Nanobody variants against a bacterial flavin reductase-like protein

The target was a bacterial protein containing a flavin reductase-like domain. Its binding site combined a helical face, where hydrophobic side chains lay among charged ones, with an adjoining surface of strands and loops bearing several tryptophans.

Target sequence: MSQWKEITPEEITKNPFRLIGKDWALVTAGNQEKVNTMTISWGGVGSMWGKPVAYVFIRPQRYTKQFIDAQEELSLSFYDENYREMLSFMGSKSGRDLDKIKEMGLTLNFEKNVPYFEEANMVLSLRKLYKQDLTKESFLDTSCDTKWYPDKDYHTMYVCEITNVKIAE

Starting nanobody (VHH) sequence: ELQLVESGGGLVQAGGSLTVSCAASGFGDKYAVLGWSRQAPGKERELVAAIFSKGKTVYADTVKGRFTISRDNAKNTLYLQMNSLKPEDTAMYYCAKSLFTDDRWTEYWGQGTQVTVSG

Residues are numbered sequentially along each chain, not by an antibody scheme. All structures and binding effects described here were computed rather than measured.

In the starting model, the binder's CDR2 lay against the helical face at target E85, F89, E103 and M104, while CDR1 touched target R84. CDR3 reached the adjoining surface around target W24, S41 and W42. Each design was made from, and compared with, the best one so far, called the parent.

1. V58E, in CDR2, was predicted to weaken binding. Binder V58 had rested against target F89 and E103, and the variant could not be placed reliably on the target. Glutamate probably suited neither the aromatic ring nor the neighboring negative charge. The starting design remained the parent.

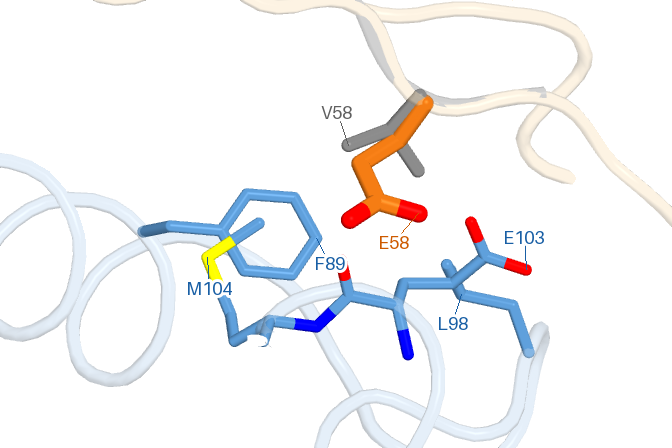
V58E, with the variant laid onto the parent's pose, showing the old side chain in gray, the new one in orange, and target F89, L98, E103 and M104 in blue. Each close-up shows one of several predicted models, with close polar atoms joined by dashes; the discussion ignores those that don't recur across predictions.

2. The design combining Y31T in CDR1 with W105L in CDR3 was expected to bind about as well as the parent. Binder Y31 had packed against target R84, whereas threonine only grazed target S88. Leucine kept the tryptophan's contact with target S92. Neither aromatic ring appeared essential, and the pair was not carried forward.

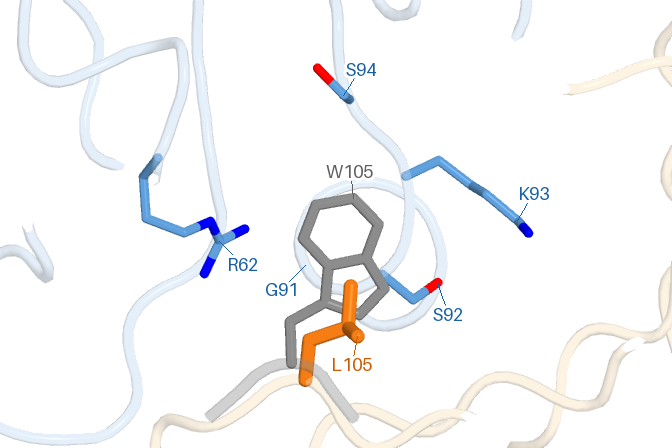
W105L beside target R62, G91, S92, K93 and S94.

3. For F52L with K54G, both in CDR2, the binding prediction was strongly favorable. Leucine covered target E85, F89 and M104 as phenylalanine had. Glycine gave up the lysine's packing against E85 but kept the backbone hydrogen bond to it. Elsewhere, binder Y31 and S98 gained contact with target S88 and S92, respectively, and binder D61 no longer lay close to the like-charged target E103. Reduced bulk may have let the loop settle better, although the two mutations' contributions could not be separated. This design became the parent.

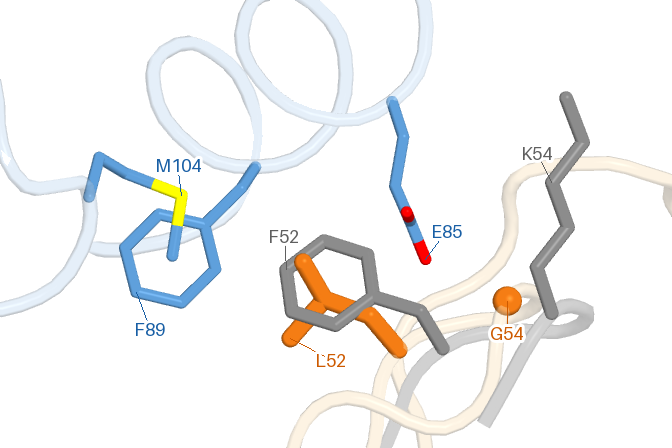
F52L and K54G with target E85, F89 and M104.

4. With D103W, in CDR3, the modelled association seemed to hold. The aspartate had hydrogen-bonded to target S41, W42, R59 and H155. Tryptophan instead lay against target G21 and W148 and made a backbone hydrogen bond to W42. New nonpolar contact may have offset the lost polar bonds. The parent was kept.

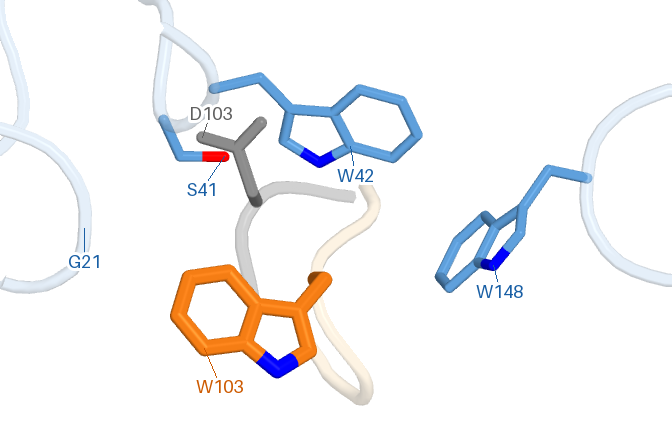
D103W, with the parent laid onto the new pose, near target G21, S41, W42 and W148.

5. Y31D left predicted binding neither stronger nor weaker. The tyrosine's packing against target R84, E85 and S88 gave way to a salt bridge with R84, a hydrogen bond to S88 and contact with target W24. This largely polar patch apparently accepted charge pairing as readily as aromatic packing. The mutation was not retained.

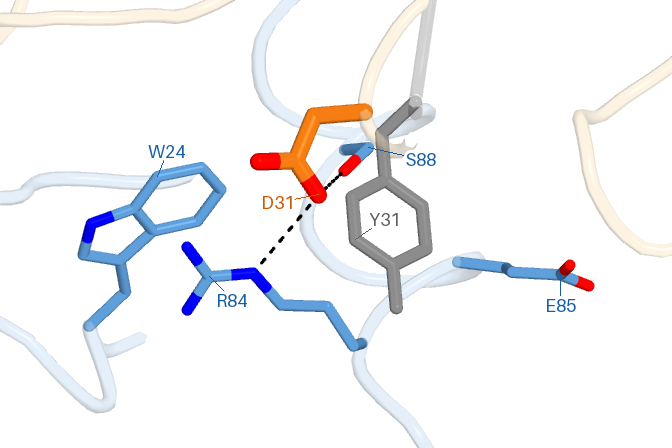
Y31D among target W24, R84, E85 and S88.

6. The L52H variant was expected to bind less tightly than the parent. Histidine still touched target E85 and F89 and added hydrogen bonds to E85 and S88, but it lost the leucine's contact with target M104. Its rigid ring may have fitted this space less well, at a cost the new bonds did not repay. Leucine was kept.

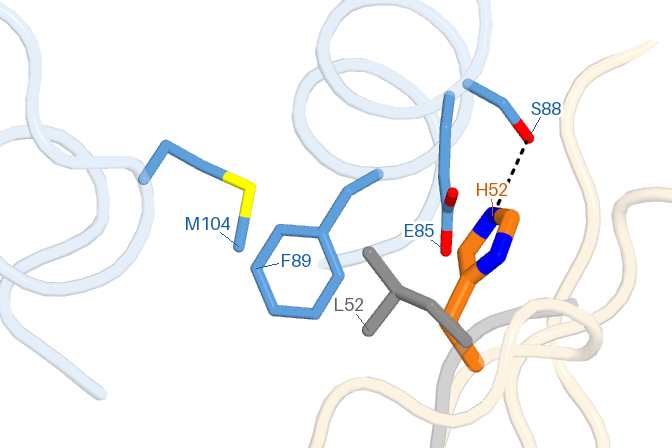
L52H with target E85, S88, F89 and M104.

7. For F100G, in CDR3, the computed effect on binding was unfavorable. The phenylalanine had nestled among target W24, T39, I40, S41 and G91, whereas glycine only brushed W24 and S88. Binder D103 also lost its hydrogen bonds to target S41. The ring therefore seemed both to fill a pocket and to steady the surrounding loop, and it stayed in the parent.

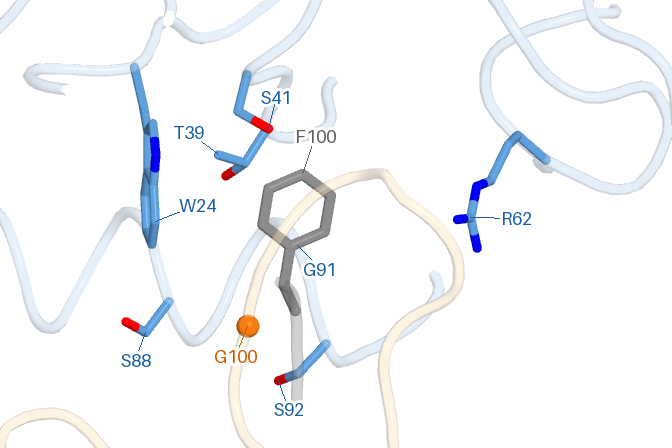
F100G with nearby target residues, including W24, T39, S41, S88 and G91.

8. With D103N, predicted affinity stayed about level. Asparagine reproduced the aspartate's hydrogen bonds and added one to the backbone of target F57. The similarly shaped amide thus appeared to serve without a negative charge. The parent was unchanged.

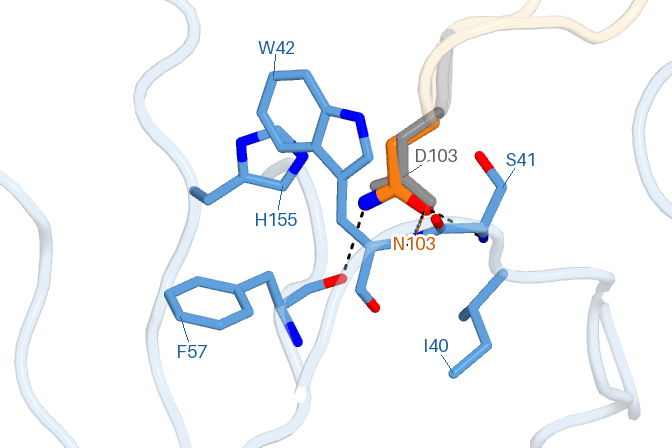
D103N beside target I40, S41, W42, F57 and H155.

9. G54V together with F100E rendered the binder far weaker in the prediction. Valine kept the backbone hydrogen bond to target E85 and added packing against it. Glutamate touched target W24 and hydrogen-bonded to S41, but lost the ring's contacts with T39, I40 and G91. Burying a charge there was a plausible penalty, though renewed bulk at binder position 54 may also have contributed. Both mutations were dropped.

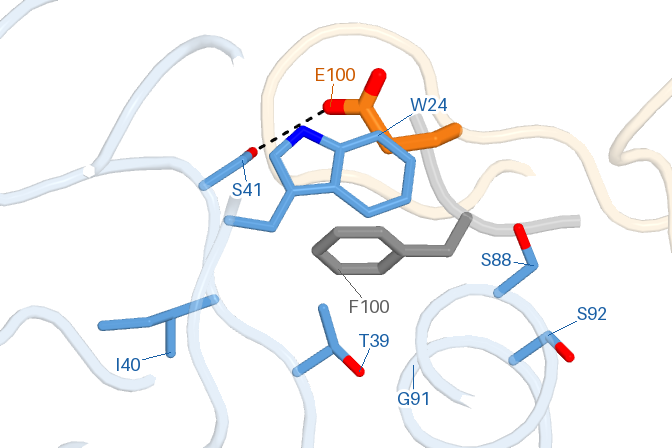
F100E with surrounding target residues, including W24, T39, I40, S41 and G91.

10. The D103S variant was predicted to bind more weakly than the parent. Serine maintained hydrogen bonds to target S41 and W42 but lacked the aspartate's links to R59 and H155. Tryptophan had lost those links without penalty, so the short serine may have suffered because it offered little packing in exchange. Aspartate was retained.

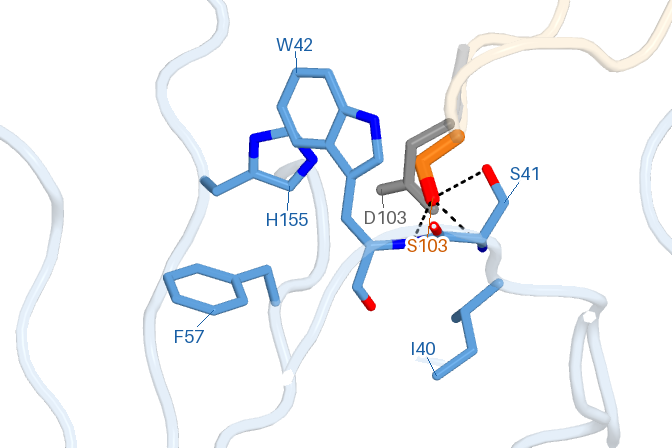
D103S near target I40, S41, W42, F57 and H155.

11. For Y59M, in CDR2, the computed verdict was neutral. Both tyrosine and methionine made only glancing contact with target E103, consistent with a position at the margin of the interface. The parent stayed as it was.

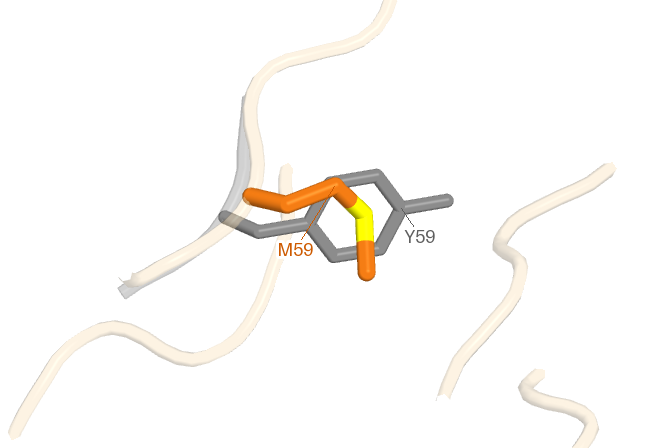
Y59M, with no target residue close enough to be drawn.

12. With G55I, also in CDR2, the modelled association seemed to deteriorate. Glycine had lightly touched target E85, and isoleucine made no consistent contact with the target, so the contacts explained little. The loop may have needed a backbone conformation that glycine adopts more easily than a branched residue. The mutation was set aside.

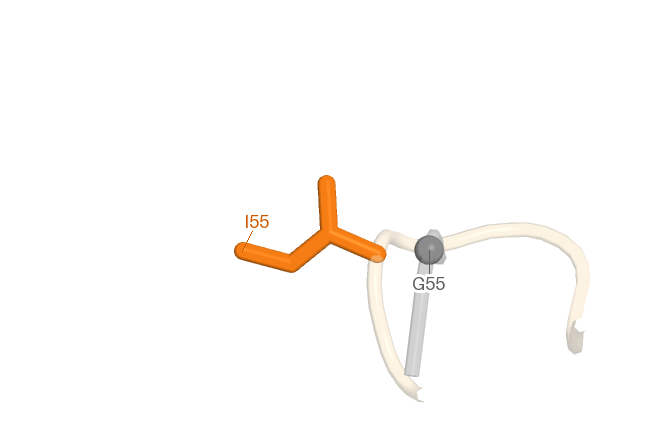
G55I, with no target residue near enough to appear.

13. Y31F made no appreciable difference to predicted binding. Phenylalanine lay against target R84, E85 and S88 just as tyrosine had, suggesting that the hydroxyl contributed little. Tyrosine remained in the parent.

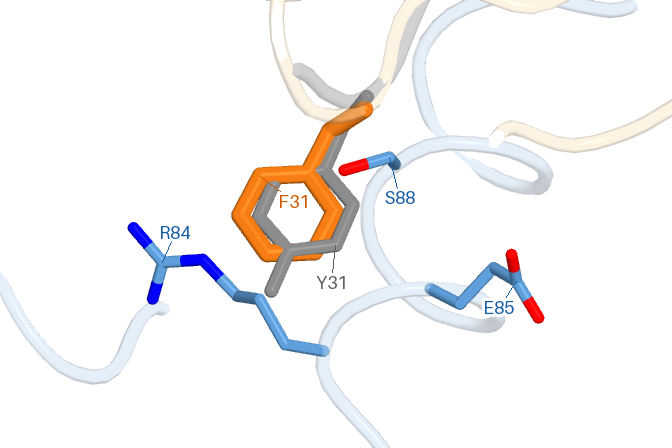
Y31F alongside target R84, E85 and S88.

14. The design pairing L52I with the CDR3 mutation S98K was expected to bind far less tightly than the parent. Isoleucine kept the leucine's contacts with target E85, F89 and M104. Binder S98 had touched target S92 and hydrogen-bonded to K93, whereas lysine scarcely met K93. Binder F100 also lost contact with target G91. A long, positive side chain beside a target lysine was a likely liability, but a cost from L52I could not be excluded. Neither mutation was kept.

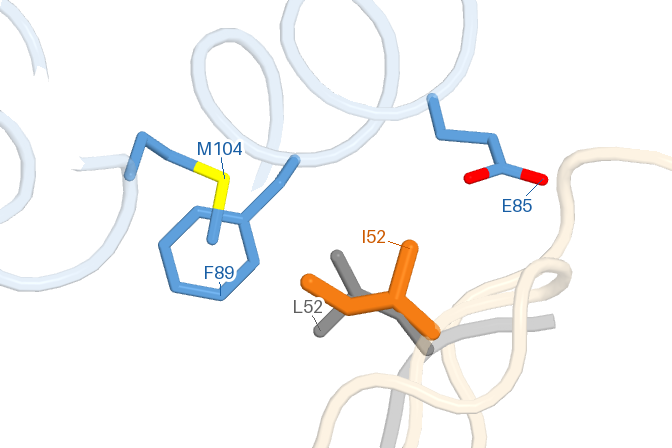
L52I with target E85, F89 and M104.

15. For L52I with F100L, the binding prediction was strongly unfavorable. Isoleucine again preserved its position's contacts. Leucine at binder position 100 reached target W24, T39 and G91 but no longer I40 or S41, and binder D103 lost its hydrogen bond to the backbone of target W42. Incomplete filling of the pocket was one plausible cause. However, both designs containing L52I fared badly, so its branching near the backbone may also have mattered. The parent was retained.

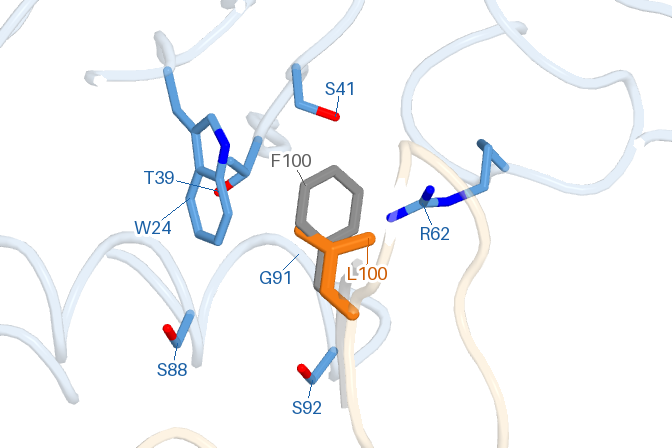
F100L with neighboring target residues, including W24, T39, S41 and G91.

16. With W105A, the modelled association seemed to improve. Tryptophan had packed against target S92 and S94 and hydrogen-bonded to the S92 backbone, while alanine kept only the packing against S92. Meanwhile, binder F100 gained contact with target S92, and binder D103 gained a further hydrogen bond to target S41. A very small side chain may have allowed CDR3 to seat more closely, a benefit not seen with leucine in design 2. This design became the parent.

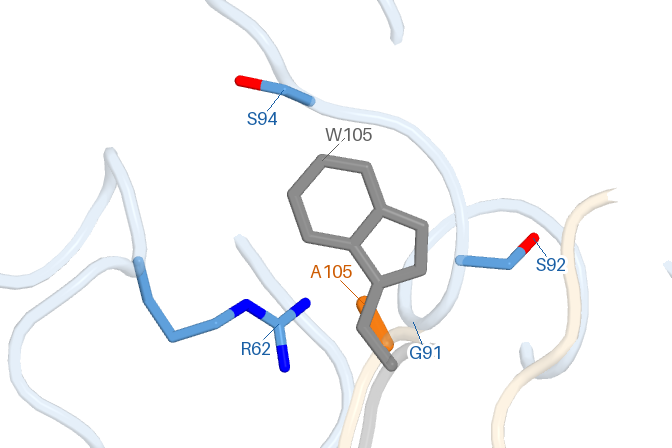
W105A beside target R62, G91, S92 and S94.

17. L52T combined with the CDR3 mutation D102N left predicted binding about the same as the new parent's. Threonine touched and hydrogen-bonded to target E85 but gave up the leucine's contacts with F89 and M104, and binder S53 lost its backbone bond to E85. Asparagine stayed against target W148 and added a backbone hydrogen bond to target R59. Gains and losses may have balanced, and the pair was not adopted.

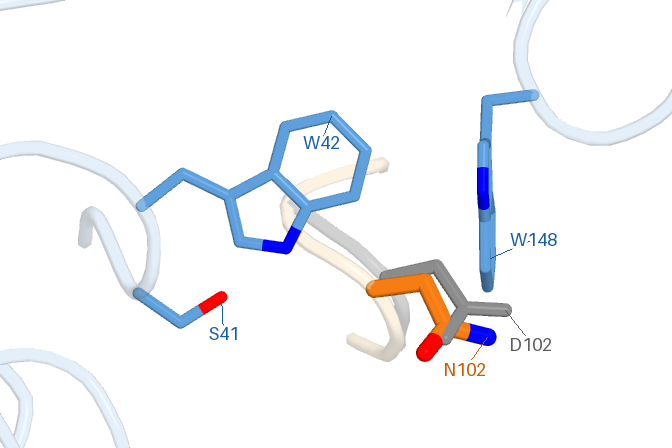
D102N near target S41, W42 and W148.

The best design overall was design 16, which carried F52L, K54G and W105A. It was predicted to bind far better than the starting nanobody, and its interface was modelled with confidence.

Final sequence: ELQLVESGGGLVQAGGSLTVSCAASGFGDKYAVLGWSRQAPGKERELVAAILSGGKTVYADTVKGRFTISRDNAKNTLYLQMNSLKPEDTAMYYCAKSLFTDDRATEYWGQGTQVTVSG

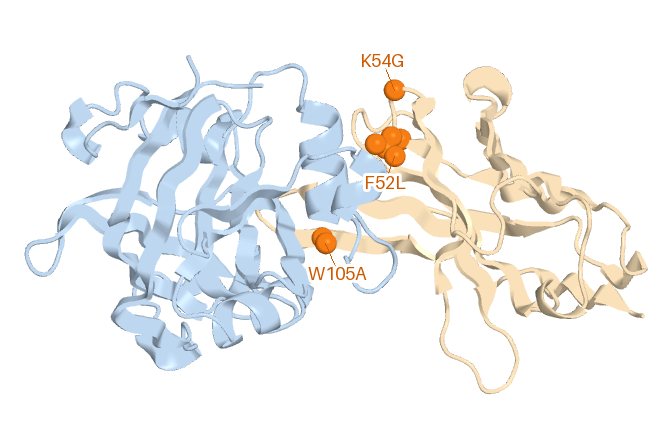
The final complex, with the target in pale blue, the binder in pale orange and the side chains that differ from the start as orange spheres.

Taken together, the predictions favored a binder that engaged the strands and loops through CDR3 and the helical face through CDR2. In CDR3, they favored phenylalanine at position 100, set among target W24, T39, I40, S41 and G91, since every design that replaced it fared worse. Binder position 103 accepted aspartate or asparagine for hydrogen bonding around target S41, W42 and H155, or tryptophan with different contacts, but did less well with serine. Alanine was preferred to tryptophan at binder position 105. A small polar residue at 98 appeared to suit target K93, although this was not tested in isolation.

In CDR2, the predictions favored leucine at 52 paired with glycine at 54, along with glycine at 55 and a compact nonpolar valine at 58 against target F89. Threonine at 52 was tolerated alongside D102N, and binder positions 31 and 59 were indifferent to the substitutions tried. The models argued against histidine at 52, isoleucine at 55 and glutamate at 58 and, from paired mutations only, against isoleucine at 52, valine at 54, lysine at 98 and glutamate or leucine at 100. Across the series, predicted binding improved when bulky side chains were trimmed around the main contacts, while new hydrogen bonds alone did not ensure a gain.